Student: An arginine sits in a loop at this site on the target, a CesT family type III secretion system chaperone from an unclassified Hydrogenophaga. What does an antibody Fv need to bind there?

Here is the target: MRYAALMHKLFEQTQLDNCQGTARTPHFEVDGTIVGLIPKGDSGLVMYVDLGHQPGNEIQLLEYNARANDEVSGCFVVVPNSGKVAYRFDVPLDALERTPSLPAWLQARVNQARTALASA

And the starting Fv: VH: QVQLQESGPGLVKPSETLSLTCAVSGYSISDDFDWGWIRQPPGKGLEWIGSIYSYGNTYYNPSLKSRVTISVDTSKNQFSLKLSSVTAADTAVYYCAGQVFFYFYEENWGQGTLVTVSS VL: QSVLTQPPSVSAAPGQKVTISCSGSSSIIGGNYISWYQQLPGTAPKKLIYDTKNLPSGIPDRFSGSKSGTSATLGITGLQTGDEADYYCGTELNDDTDVFGGGTKLEIK

Predicted structure:
């Protein structure tokens, strides 16, 4: 519903050649990074930024999560099957509905995930 | 490792309800994922039955939608299939499959279970 | 019936190459990612190609995928007898439902 309308807006506004997918499991490349979006209830969405394998860094990533959780909307997660790392954002849909440029918002989230990884 | 395993009766009588369960290990099904059921009649192709997605959203094959229910039991880390009013045409190998959304290209399938609809 | 059409069978000799087609409308093929699945005899299907052209970890690069217009194509080079299997294309439609093609049996002769 609101999620599907936002995905439609996103697909119209991006100019990314690989911005394909359905409302159920949209994924695409942003500045060389795979990004996935999924709905969370009727009013939210989760965004995953793929950070790839980060061997030997797991403790530092967990420490970053602990110190950042009061003021940052994202955290590092590990995918159980592959052991790859992602940066997860939980976002209310009304914040996205007010965003004038969804492509710029996505780039900012990818940049935030990369900065978090470099700081950890 | 995420692993899926089907369970349920291998024989179902016509007009009854086919009921299967898929046990998920190595991942919590209450997290973000897409879990589904696929069937394959003997000697024939794959047919998607339906999926349960993020926070209980369900999607069904239009040809089966009136007879199918997919649900999640988060306390048991399982999802299930109910297919009502079965006939011999519902005899098939039933697979559960799914993916963790973050790596939607990493897909896991159960080994499949044959369900025969016969008197 | 399936919105994705595949030939029922193809055959080729060991060491050769083969392509398997998956045909649909331009809106279905052009607007959606295409997956390919390999099903060896007596086993569950395995995802072979995701997002039209990408290989999951552990799948050798002699498998390839592409799409154009109304068709998606799975390519297999350096055919081995172990490649004898059924191959399915699949995609997610705009109404969030999934569909498979009818499947193609690859015979290695």
């Amino acid at each position: 519903m609101r999620y599907a309308a936002l995905m439609h807006k996103l697909f119209e506004q991006t100019q990314l050649d690989n911005c394909q997918g359905t409302a159920r499991t949209p994924h695409f490349e942003v500045d060389g990074t795979i990004v996935g979006l999924i709905p969370k209830g009727d009013s939210g969405l989760v965004m995953y930024v793929d950070l790839g394998h980060q061997p030997g860094n797991e403790i530092q990533l967990l420490e970053y999560n602990a110190r950042a959780n009061d003021e940052v909307s994202g955290c590092f997660v590990v995918v159980p099957n592959s052991g790859k790392v992602a940066y997860r954002f939980d976002v209310p849909l009304d914040a996205l509905e007010r965003t004038p440029s969804l492509p710029a918002w996505l780039q900012a989230r990818v940049n935030q995930a990369r900065t978090a990884l470099a700081s950890a | 490792q995420v692993q899926l395993q089907e369970s349920g009766p291998g024989l179902v009588k016509p007009s009854e309800t086919l009921s299967l369960t898929c046990a998920v290990s190595g991942y919590s099904i209450s997290d973000d994922f897409d879990w589904g059921w696929i069937r394959q009649p003997p000697g024939k192709g794959l047919e998607w039955i339906g999926s349960i997605y993020s926070y209980g959203n369900t999607y069904y094959n239009p040809s089966l939608k009136s007879r199918v229910t997919i649900s999640v039991d988060t306390s048991k880390n399982q999802f299930s299939l109910k297919l009502s009013s079965v006939t011999a045409a519902d005899t098939a190998v039933y697979y559960c499959a799914g993916q963790v959304f973050f790596y939607f290209y990493e897909e896991n399938w159960g080994q499949g279970t044959l369900v025969t609809v016969s008197s | 019936q399936s919105v994705l059409t595949q030939p029922p069978s193809v055959s080729a000799a060991p060491g050769q190459k083969v392509t398997i087609s998956c045909s649909g409308s331009s809106s279905i093929i052009g607007g959606n990612y295409i997956s390919w699945y390999q099903q060896l005899p007596g086993t569950a299907p395995k995802k072979l190609i995701y997002d039209t052209k990408n290989l999951p970890s552990g799948i050798p690069d002699r498998f390839s995928g592409s799409k154009s217009g109304t068709s998606a194509t799975l390519g297999i080079t350096g055919l081995q007898t172990g490649d004898e299997a059924d191959y399915y294309c699949g995609t997610e439609l705009n109404d969030d439902t999934d569909v498979f093609g009818g499947g193609t049996k690859l015979e290695i002769k």

Tutor: Every structure and change in binding we discuss is computed by a model that judges predicted interfaces, and none is measured. Numbering runs sequentially along each chain, without an antibody scheme. Binder residues carry VH or VL; the rest are the target's. Each mutant is compared with the parent, the best design so far.

Student: What does proline in place of VH Tyr103, in CDR-H3, do?

Tutor: Predicted affinity is about the same, so the parent stays. Neither design has a reliable placement on the target, leaving no contacts to interpret.

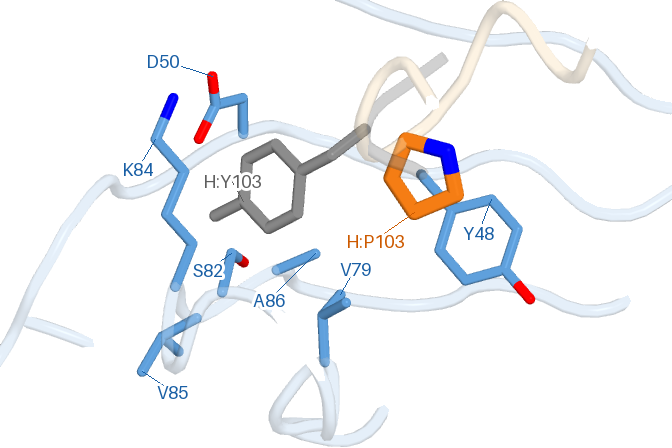
Proline (orange) in place of VH Tyr103 (gray), with target residues including Asp50, Val79 and Lys84 in blue. In every panel, a dashed line is a polar contact in that particular model; the description keeps to bonds found in a majority of the models.

Student: And that proline together with valine in place of VH Phe101 and leucine in place of VH Phe102?

Tutor: This mutant is expected to be a weaker binder and is dropped. Its placement is also uncertain, so contacts cannot say why.

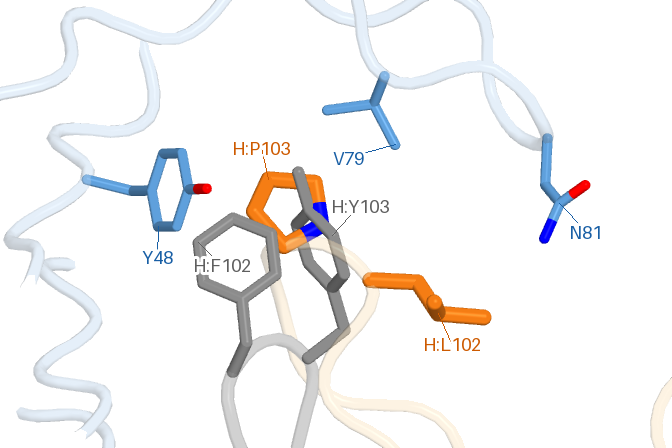
Leucine and proline in place of VH Phe102 and Tyr103 near target Tyr48 and Val79, with the parent laid onto the new pose.

Student: What about just isoleucine in place of VH Phe101?

Tutor: Predicted affinity is higher, and this becomes the parent. The Fv now takes a well-defined position, with VH Ile101 against Val79. A branched aliphatic side chain plausibly suits that hydrophobic spot on the target's strands, though there are no trustworthy phenylalanine contacts for comparison.

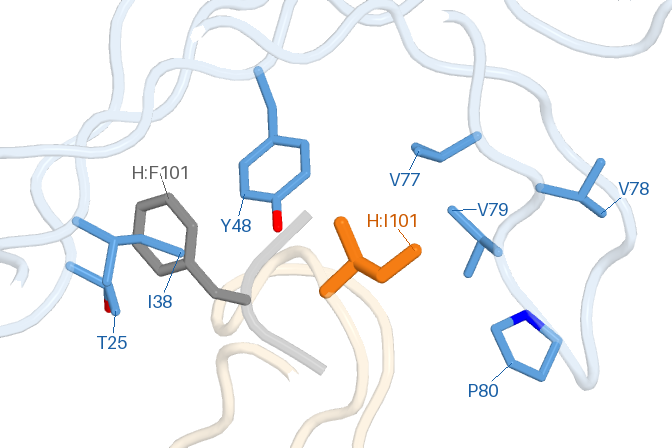
Isoleucine in place of VH Phe101, near target Ile38, Tyr48 and Val79.

Student: In CDR-H2, how does arginine in place of VH Tyr59 fare?

Tutor: It is expected to be a weaker binder, so the tyrosine stays. The ring lies against Arg24, whereas the mutant has no dependable pose. Putting a positive charge beside the target's arginine may be unfavorable.

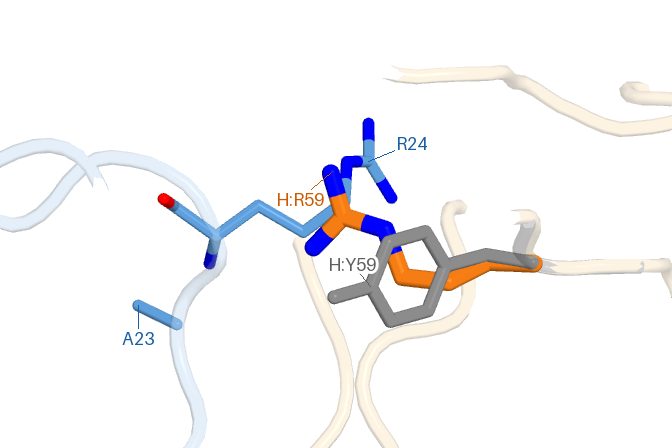
Arginine in place of VH Tyr59 near target Ala23 and Arg24, with the mutant laid onto the parent's pose.

Student: And phenylalanine in place of VL Asp96, in CDR-L3?

Tutor: Predicted affinity hardly moves, and the parent is kept. The backbone hydrogen bond and packing with Arg24 persist, and the ring also reaches Ala4 and Ala23. But the pose shifts, with contacts gained and lost elsewhere, perhaps cancelling any benefit.

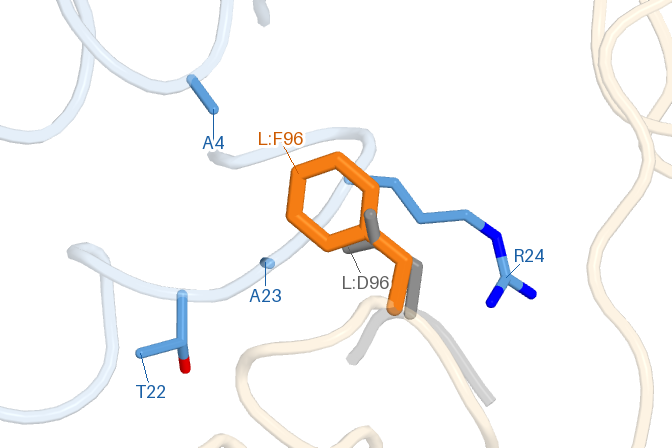
Phenylalanine in place of VL Asp96, near target Ala4, Ala23 and Arg24.

Student: What of glutamate in place of VH Asp34 with serine in place of VL Asp95?

Tutor: The pair is expected to make a stronger binder, and both carry forward. VH Glu34, in CDR-H1, keeps the aspartate's salt bridge to Arg24. VL Ser95 forms a hydrogen bond between its backbone and that of Thr22, which the aspartate only grazes. VL Asn32 also bonds to Thr22, although VL Asp96 lets go of Arg24. A closer fit along this loop may explain the gain, but neither mutation is tested alone.

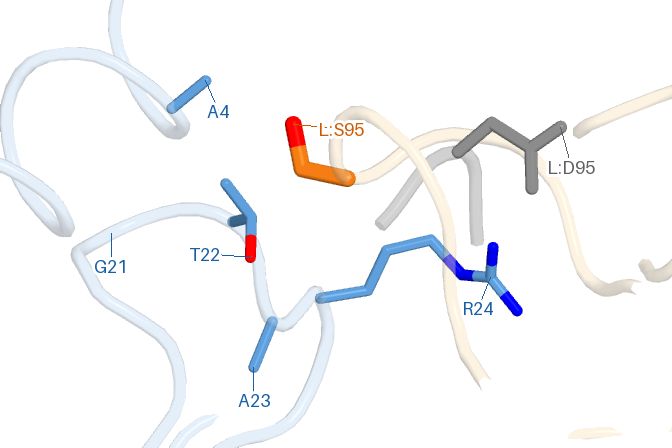
Serine in place of VL Asp95, near target Thr22, Ala23 and Arg24.

Student: How about asparagine in place of VH Tyr59?

Tutor: Predicted affinity is lower, so it is discarded. Asparagine scarcely reaches Arg24, where tyrosine packs. Since a neutral replacement loses too, the ring itself probably matters; aromatic faces pair well with arginine.

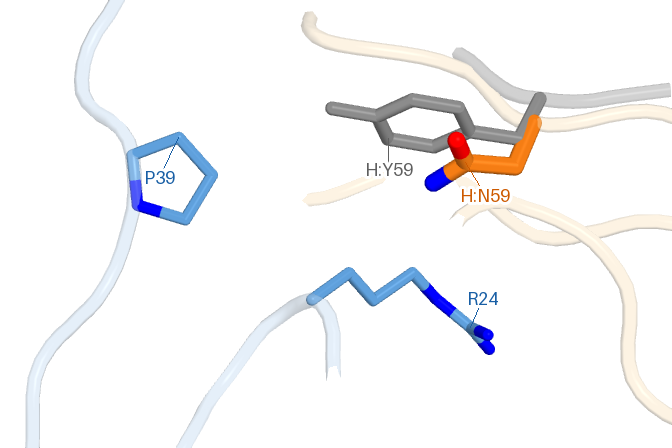
Asparagine in place of VH Tyr59, near target Arg24 and Pro39.

Student: And serine in place of VH Tyr103?

Tutor: Predicted affinity is essentially level, and the parent stands. Tyrosine rests on Val79 and hydrogen-bonds to Ser82, while serine only brushes Val79 and Pro80. New contacts from VH Val100 to Pro80 and VH Glu106 to Asn81 may compensate.

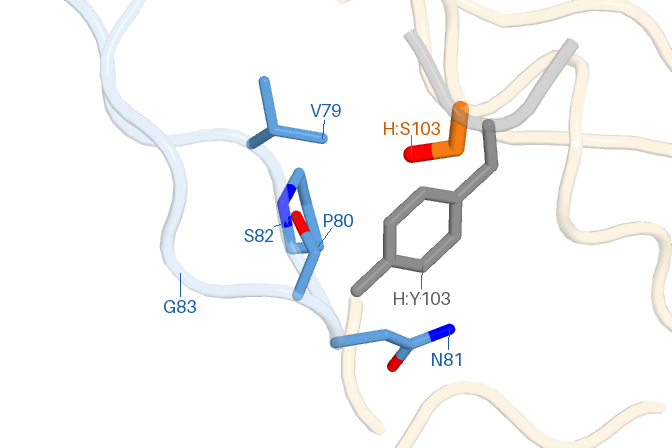
Serine in place of VH Tyr103, near target Val79, Pro80 and Ser82.

Student: Suppose we have glycine in place of VH Tyr59, leucine in place of VH Phe102 and asparagine in place of VL Glu92?

Tutor: A weaker binder is expected, and none is kept. Glycine gives up the packing on Arg24. VL Glu92's salt bridge and hydrogen bond to that arginine also disappear, with asparagine touching Thr22 instead. Leucine retains Tyr48 and Asp50 but covers less of the strands. Stripping partners from Arg24 is a likely cause, though the effects cannot be separated.

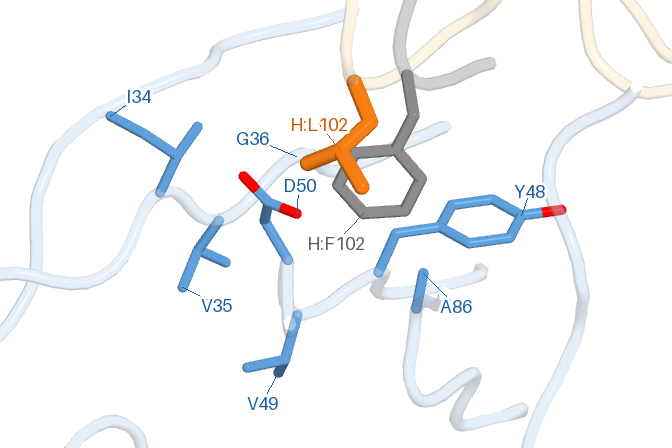
Leucine in place of VH Phe102, near target Tyr48, Asp50 and Ala86.

Student: What happens with glycine in place of VH Tyr27 and methionine in place of VH Tyr55?

Tutor: There is little change in predicted affinity, so the parent remains. Glycine loses the contact with Pro80. Methionine lacks tyrosine's hydrogen bond to Arg88, but still lies against Lys40 and Val46 and adds Ile38. Its long nonpolar side chain seems able to stand in for the ring.

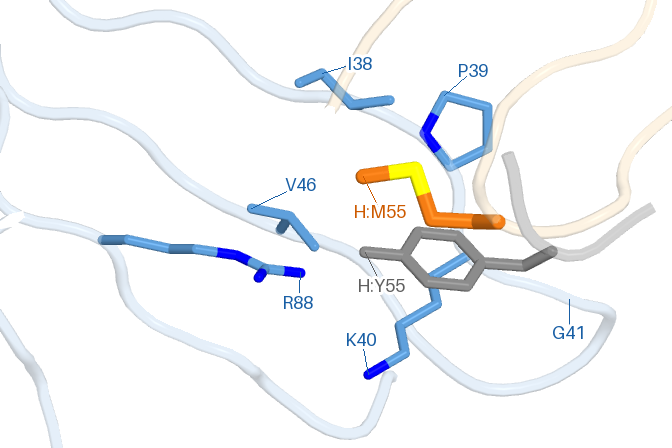
Methionine in place of VH Tyr55, near target Ile38, Lys40, Val46 and Arg88.

Student: And aspartate in place of VH Tyr55, methionine in place of VH Phe104 and threonine in place of VL Ser95?

Tutor: Predicted affinity is far lower, and the mutant is set aside. Aspartate touches Pro39 but abandons Lys40, Val46 and Arg88. Methionine loses the ring's contact with His27, and threonine loses the backbone bond to Thr22. The pose shifts as well. Loosening three separate patches may account for so large a drop.

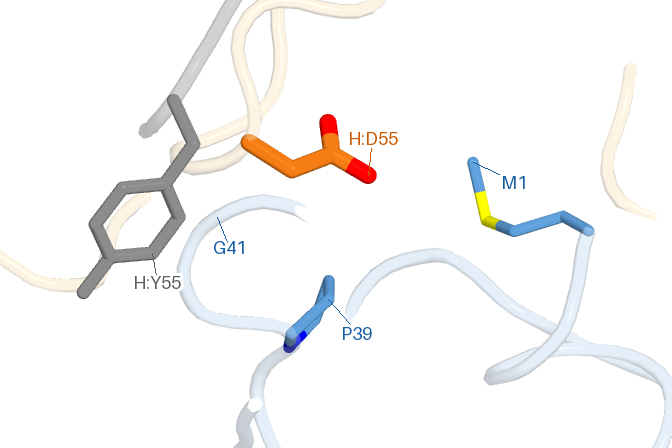
Aspartate in place of VH Tyr55 near target Pro39 and Gly41, with the parent laid onto the new pose.

Student: What about serine in place of VH Asp31, asparagine in place of VH Tyr53 and tryptophan in place of VH Phe104?

Tutor: This is expected to be a stronger binder and becomes the parent. Where phenylalanine meets only His27, the larger tryptophan spreads over Thr25, Pro26, His27 and Gly36 and hydrogen-bonds to the Thr25 backbone. Asparagine trades tyrosine's contacts with Arg24 and Thr25 for a hydrogen bond to the Pro39 backbone. VH position 31 makes no lasting contact either way, so the other two mutations are likelier contributors, though neither is isolated.

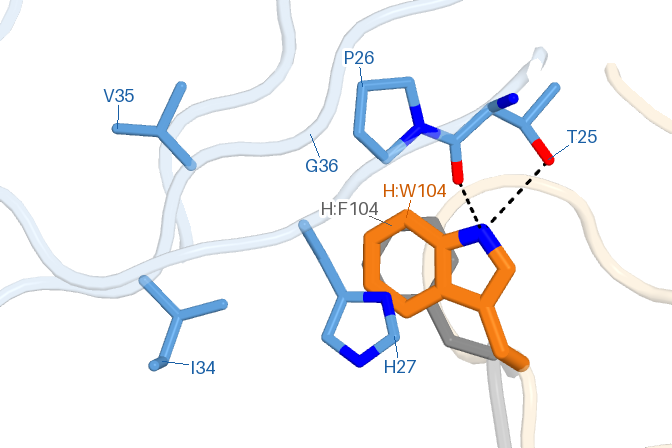
Tryptophan in place of VH Phe104, near target Thr25, Pro26, His27 and Gly36.

Student: How does glycine in place of VH Tyr55 do alongside aspartate in place of VL Glu92?

Tutor: A much weaker binder is expected, so neither carries forward. Glycine makes a backbone bond to Pro39 but has no side chain for Ile38, Lys40, Val46 or Arg88. Aspartate keeps glutamate's charge yet loses Arg24 and touches Thr22. Being one carbon shorter, it apparently cannot reach the salt bridge.

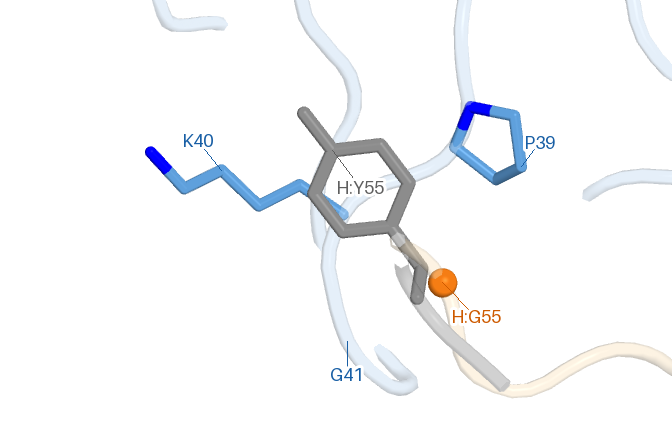
Glycine in place of VH Tyr55 near target Pro39, Lys40 and Gly41, with the parent laid onto the new pose.

Student: And threonine in place of VH Tyr55, lysine in place of VL Gly31 and aspartate in place of VL Glu92?

Tutor: Predicted affinity is lower, leaving the parent in place. Threonine bonds to the Pro39 backbone and still touches Lys40, but misses Ile38, Val46 and Arg88. Aspartate again loses Arg24. Lysine keeps glycine's backbone bond to Thr22 and adds packing there, while VL Ser95 loses its bonds to that residue.

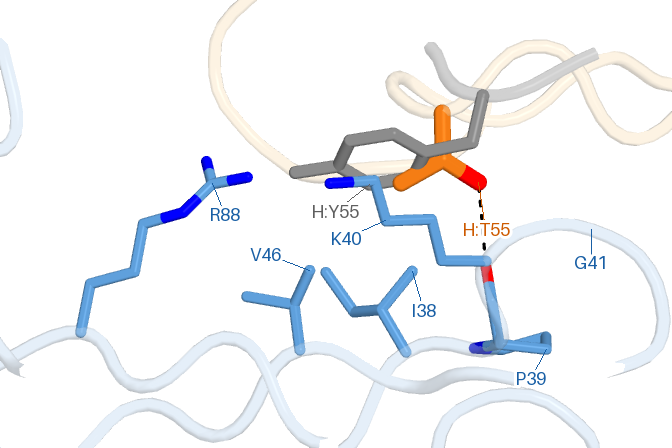
Threonine in place of VH Tyr55, near target Pro39, Lys40, Val46 and Arg88.

Student: What comes of leucine in place of VH Phe102, serine in place of VH Tyr103 and serine in place of VL Gly31?

Tutor: Predicted affinity is higher, and all three are adopted. Leucine gives up Ile34, Val35, Gly36 and Tyr48, keeps Asp50 and Ala86, and gains Val79 and a backbone bond to Lys84. VH Ser103 drops tyrosine's contacts with Asp50, Val79 and Lys84, while VH Trp104 now bonds to Asp50 and touches Ile34. In CDR-L1, VL Ser31 exchanges a backbone bond to Thr22 for packing on Gln20. Smaller side chains may let CDR-H3 settle differently, but the credit belongs to the combination.

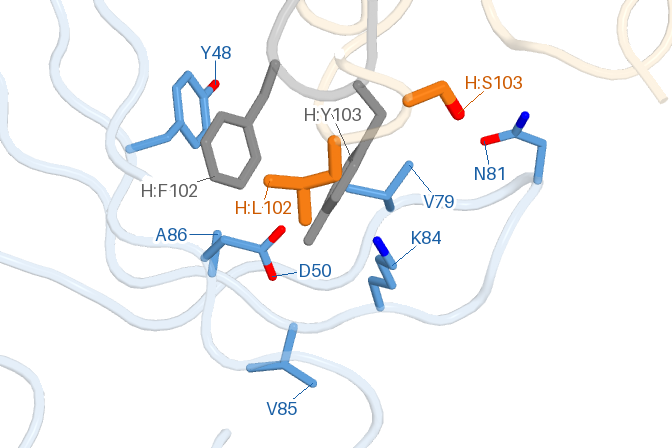
Leucine and serine in place of VH Phe102 and Tyr103, near target Asp50, Val79, Lys84 and Ala86.

Student: And phenylalanine in place of VH Asn53, glycine in place of VH Tyr105 and asparagine in place of VL Asp98?

Tutor: That mutant is expected to be a weaker binder and is not kept. Phenylalanine lies against Arg24, Thr25 and Pro39, but cannot make asparagine's hydrogen bond. VL Asn98 reduces a salt bridge with Arg24 to a hydrogen bond, and VH Ser51 loses its bond there. Glycine removes only glancing contacts with His27 and Ile34, so the polar losses look like the better explanation.

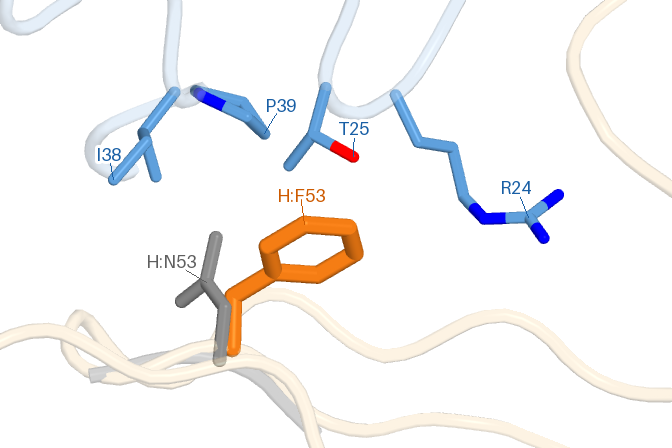
Phenylalanine in place of VH Asn53, near target Arg24, Thr25 and Pro39.

Student: What about methionine in place of VH Asn53, threonine in place of VH Tyr55 and asparagine in place of VL Ser31?

Tutor: Predicted affinity is lower, and the parent holds. Methionine replaces the bond to Pro39 with packing. Threonine picks up a bond to that backbone but again forfeits Ile38, Val46 and Arg88, and VL Asn31 moves from Gln20 to Thr22. VH Leu102 also loses its bond to Lys84, so the cost may be spread around.

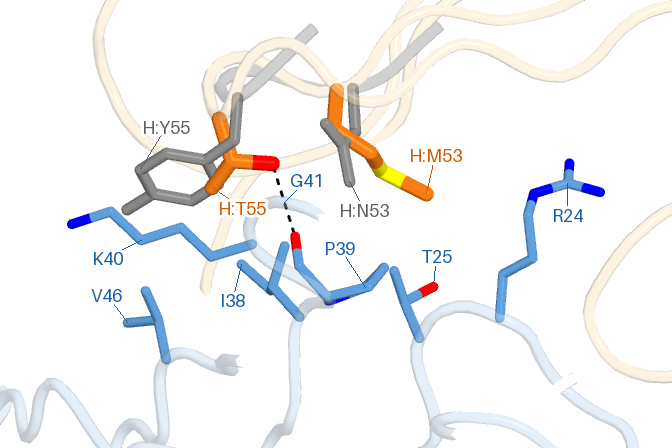
Methionine and threonine in place of VH Asn53 and Tyr55, near target Arg24, Pro39, Lys40 and Val46.

Student: Which design is best overall?

Tutor: The current parent, which is expected to be a far stronger binder than the start. It carries VH Ser31, Glu34, Asn53, Ile101, Leu102, Ser103 and Trp104, plus VL Ser31 and Ser95.

Its sequence is: VH: QVQLQESGPGLVKPSETLSLTCAVSGYSISSDFEWGWIRQPPGKGLEWIGSINSYGNTYYNPSLKSRVTISVDTSKNQFSLKLSSVTAADTAVYYCAGQVILSWYEENWGQGTLVTVSS VL: QSVLTQPPSVSAAPGQKVTISCSGSSSIIGSNYISWYQQLPGTAPKKLIYDTKNLPSGIPDRFSGSKSGTSATLGITGLQTGDEADYYCGTELNSDTDVFGGGTKLEIK

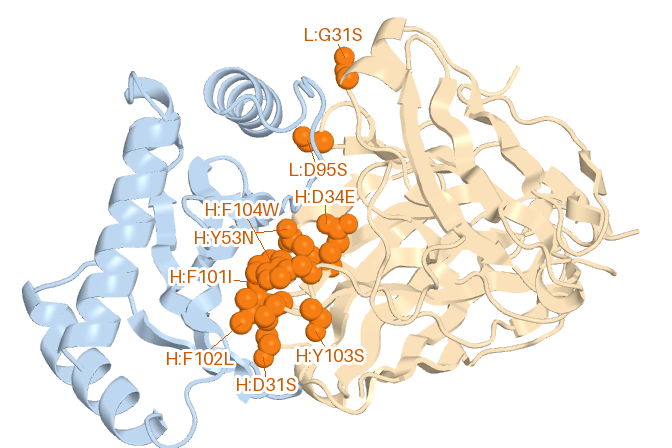
The whole final complex, with the target pale blue, the binder pale orange and side chains that differ from the start as orange spheres.

Student: So what does this target want from a binder?

Tutor: The predictions favor surrounding Arg24 with acids at VH 34, VL 92 and VL 98, and an aromatic ring at VH 59. VL 92 appears to need glutamate's reach, and serine at VL 95 suits backbone pairing with Thr22.

Along the strands, they favor isoleucine at VH 101 against Tyr48 and Val79, and leucine at VH 102 in company with a small VH 103 and a tryptophan at VH 104 that spans His27, Ile34 and Asp50. In CDR-H2, they favor a hydrogen-bond donor at VH 53 for the Pro39 backbone, and a large side chain at VH 55, tyrosine or perhaps methionine, over Ile38, Lys40 and Val46.

They argue against removing the ring at VH 59. On the less direct evidence of combined mutations, they also disfavor shortening or neutralizing the VL acids that bridge to Arg24, a bulky nonpolar residue at VH 53, and a small one at VH 55.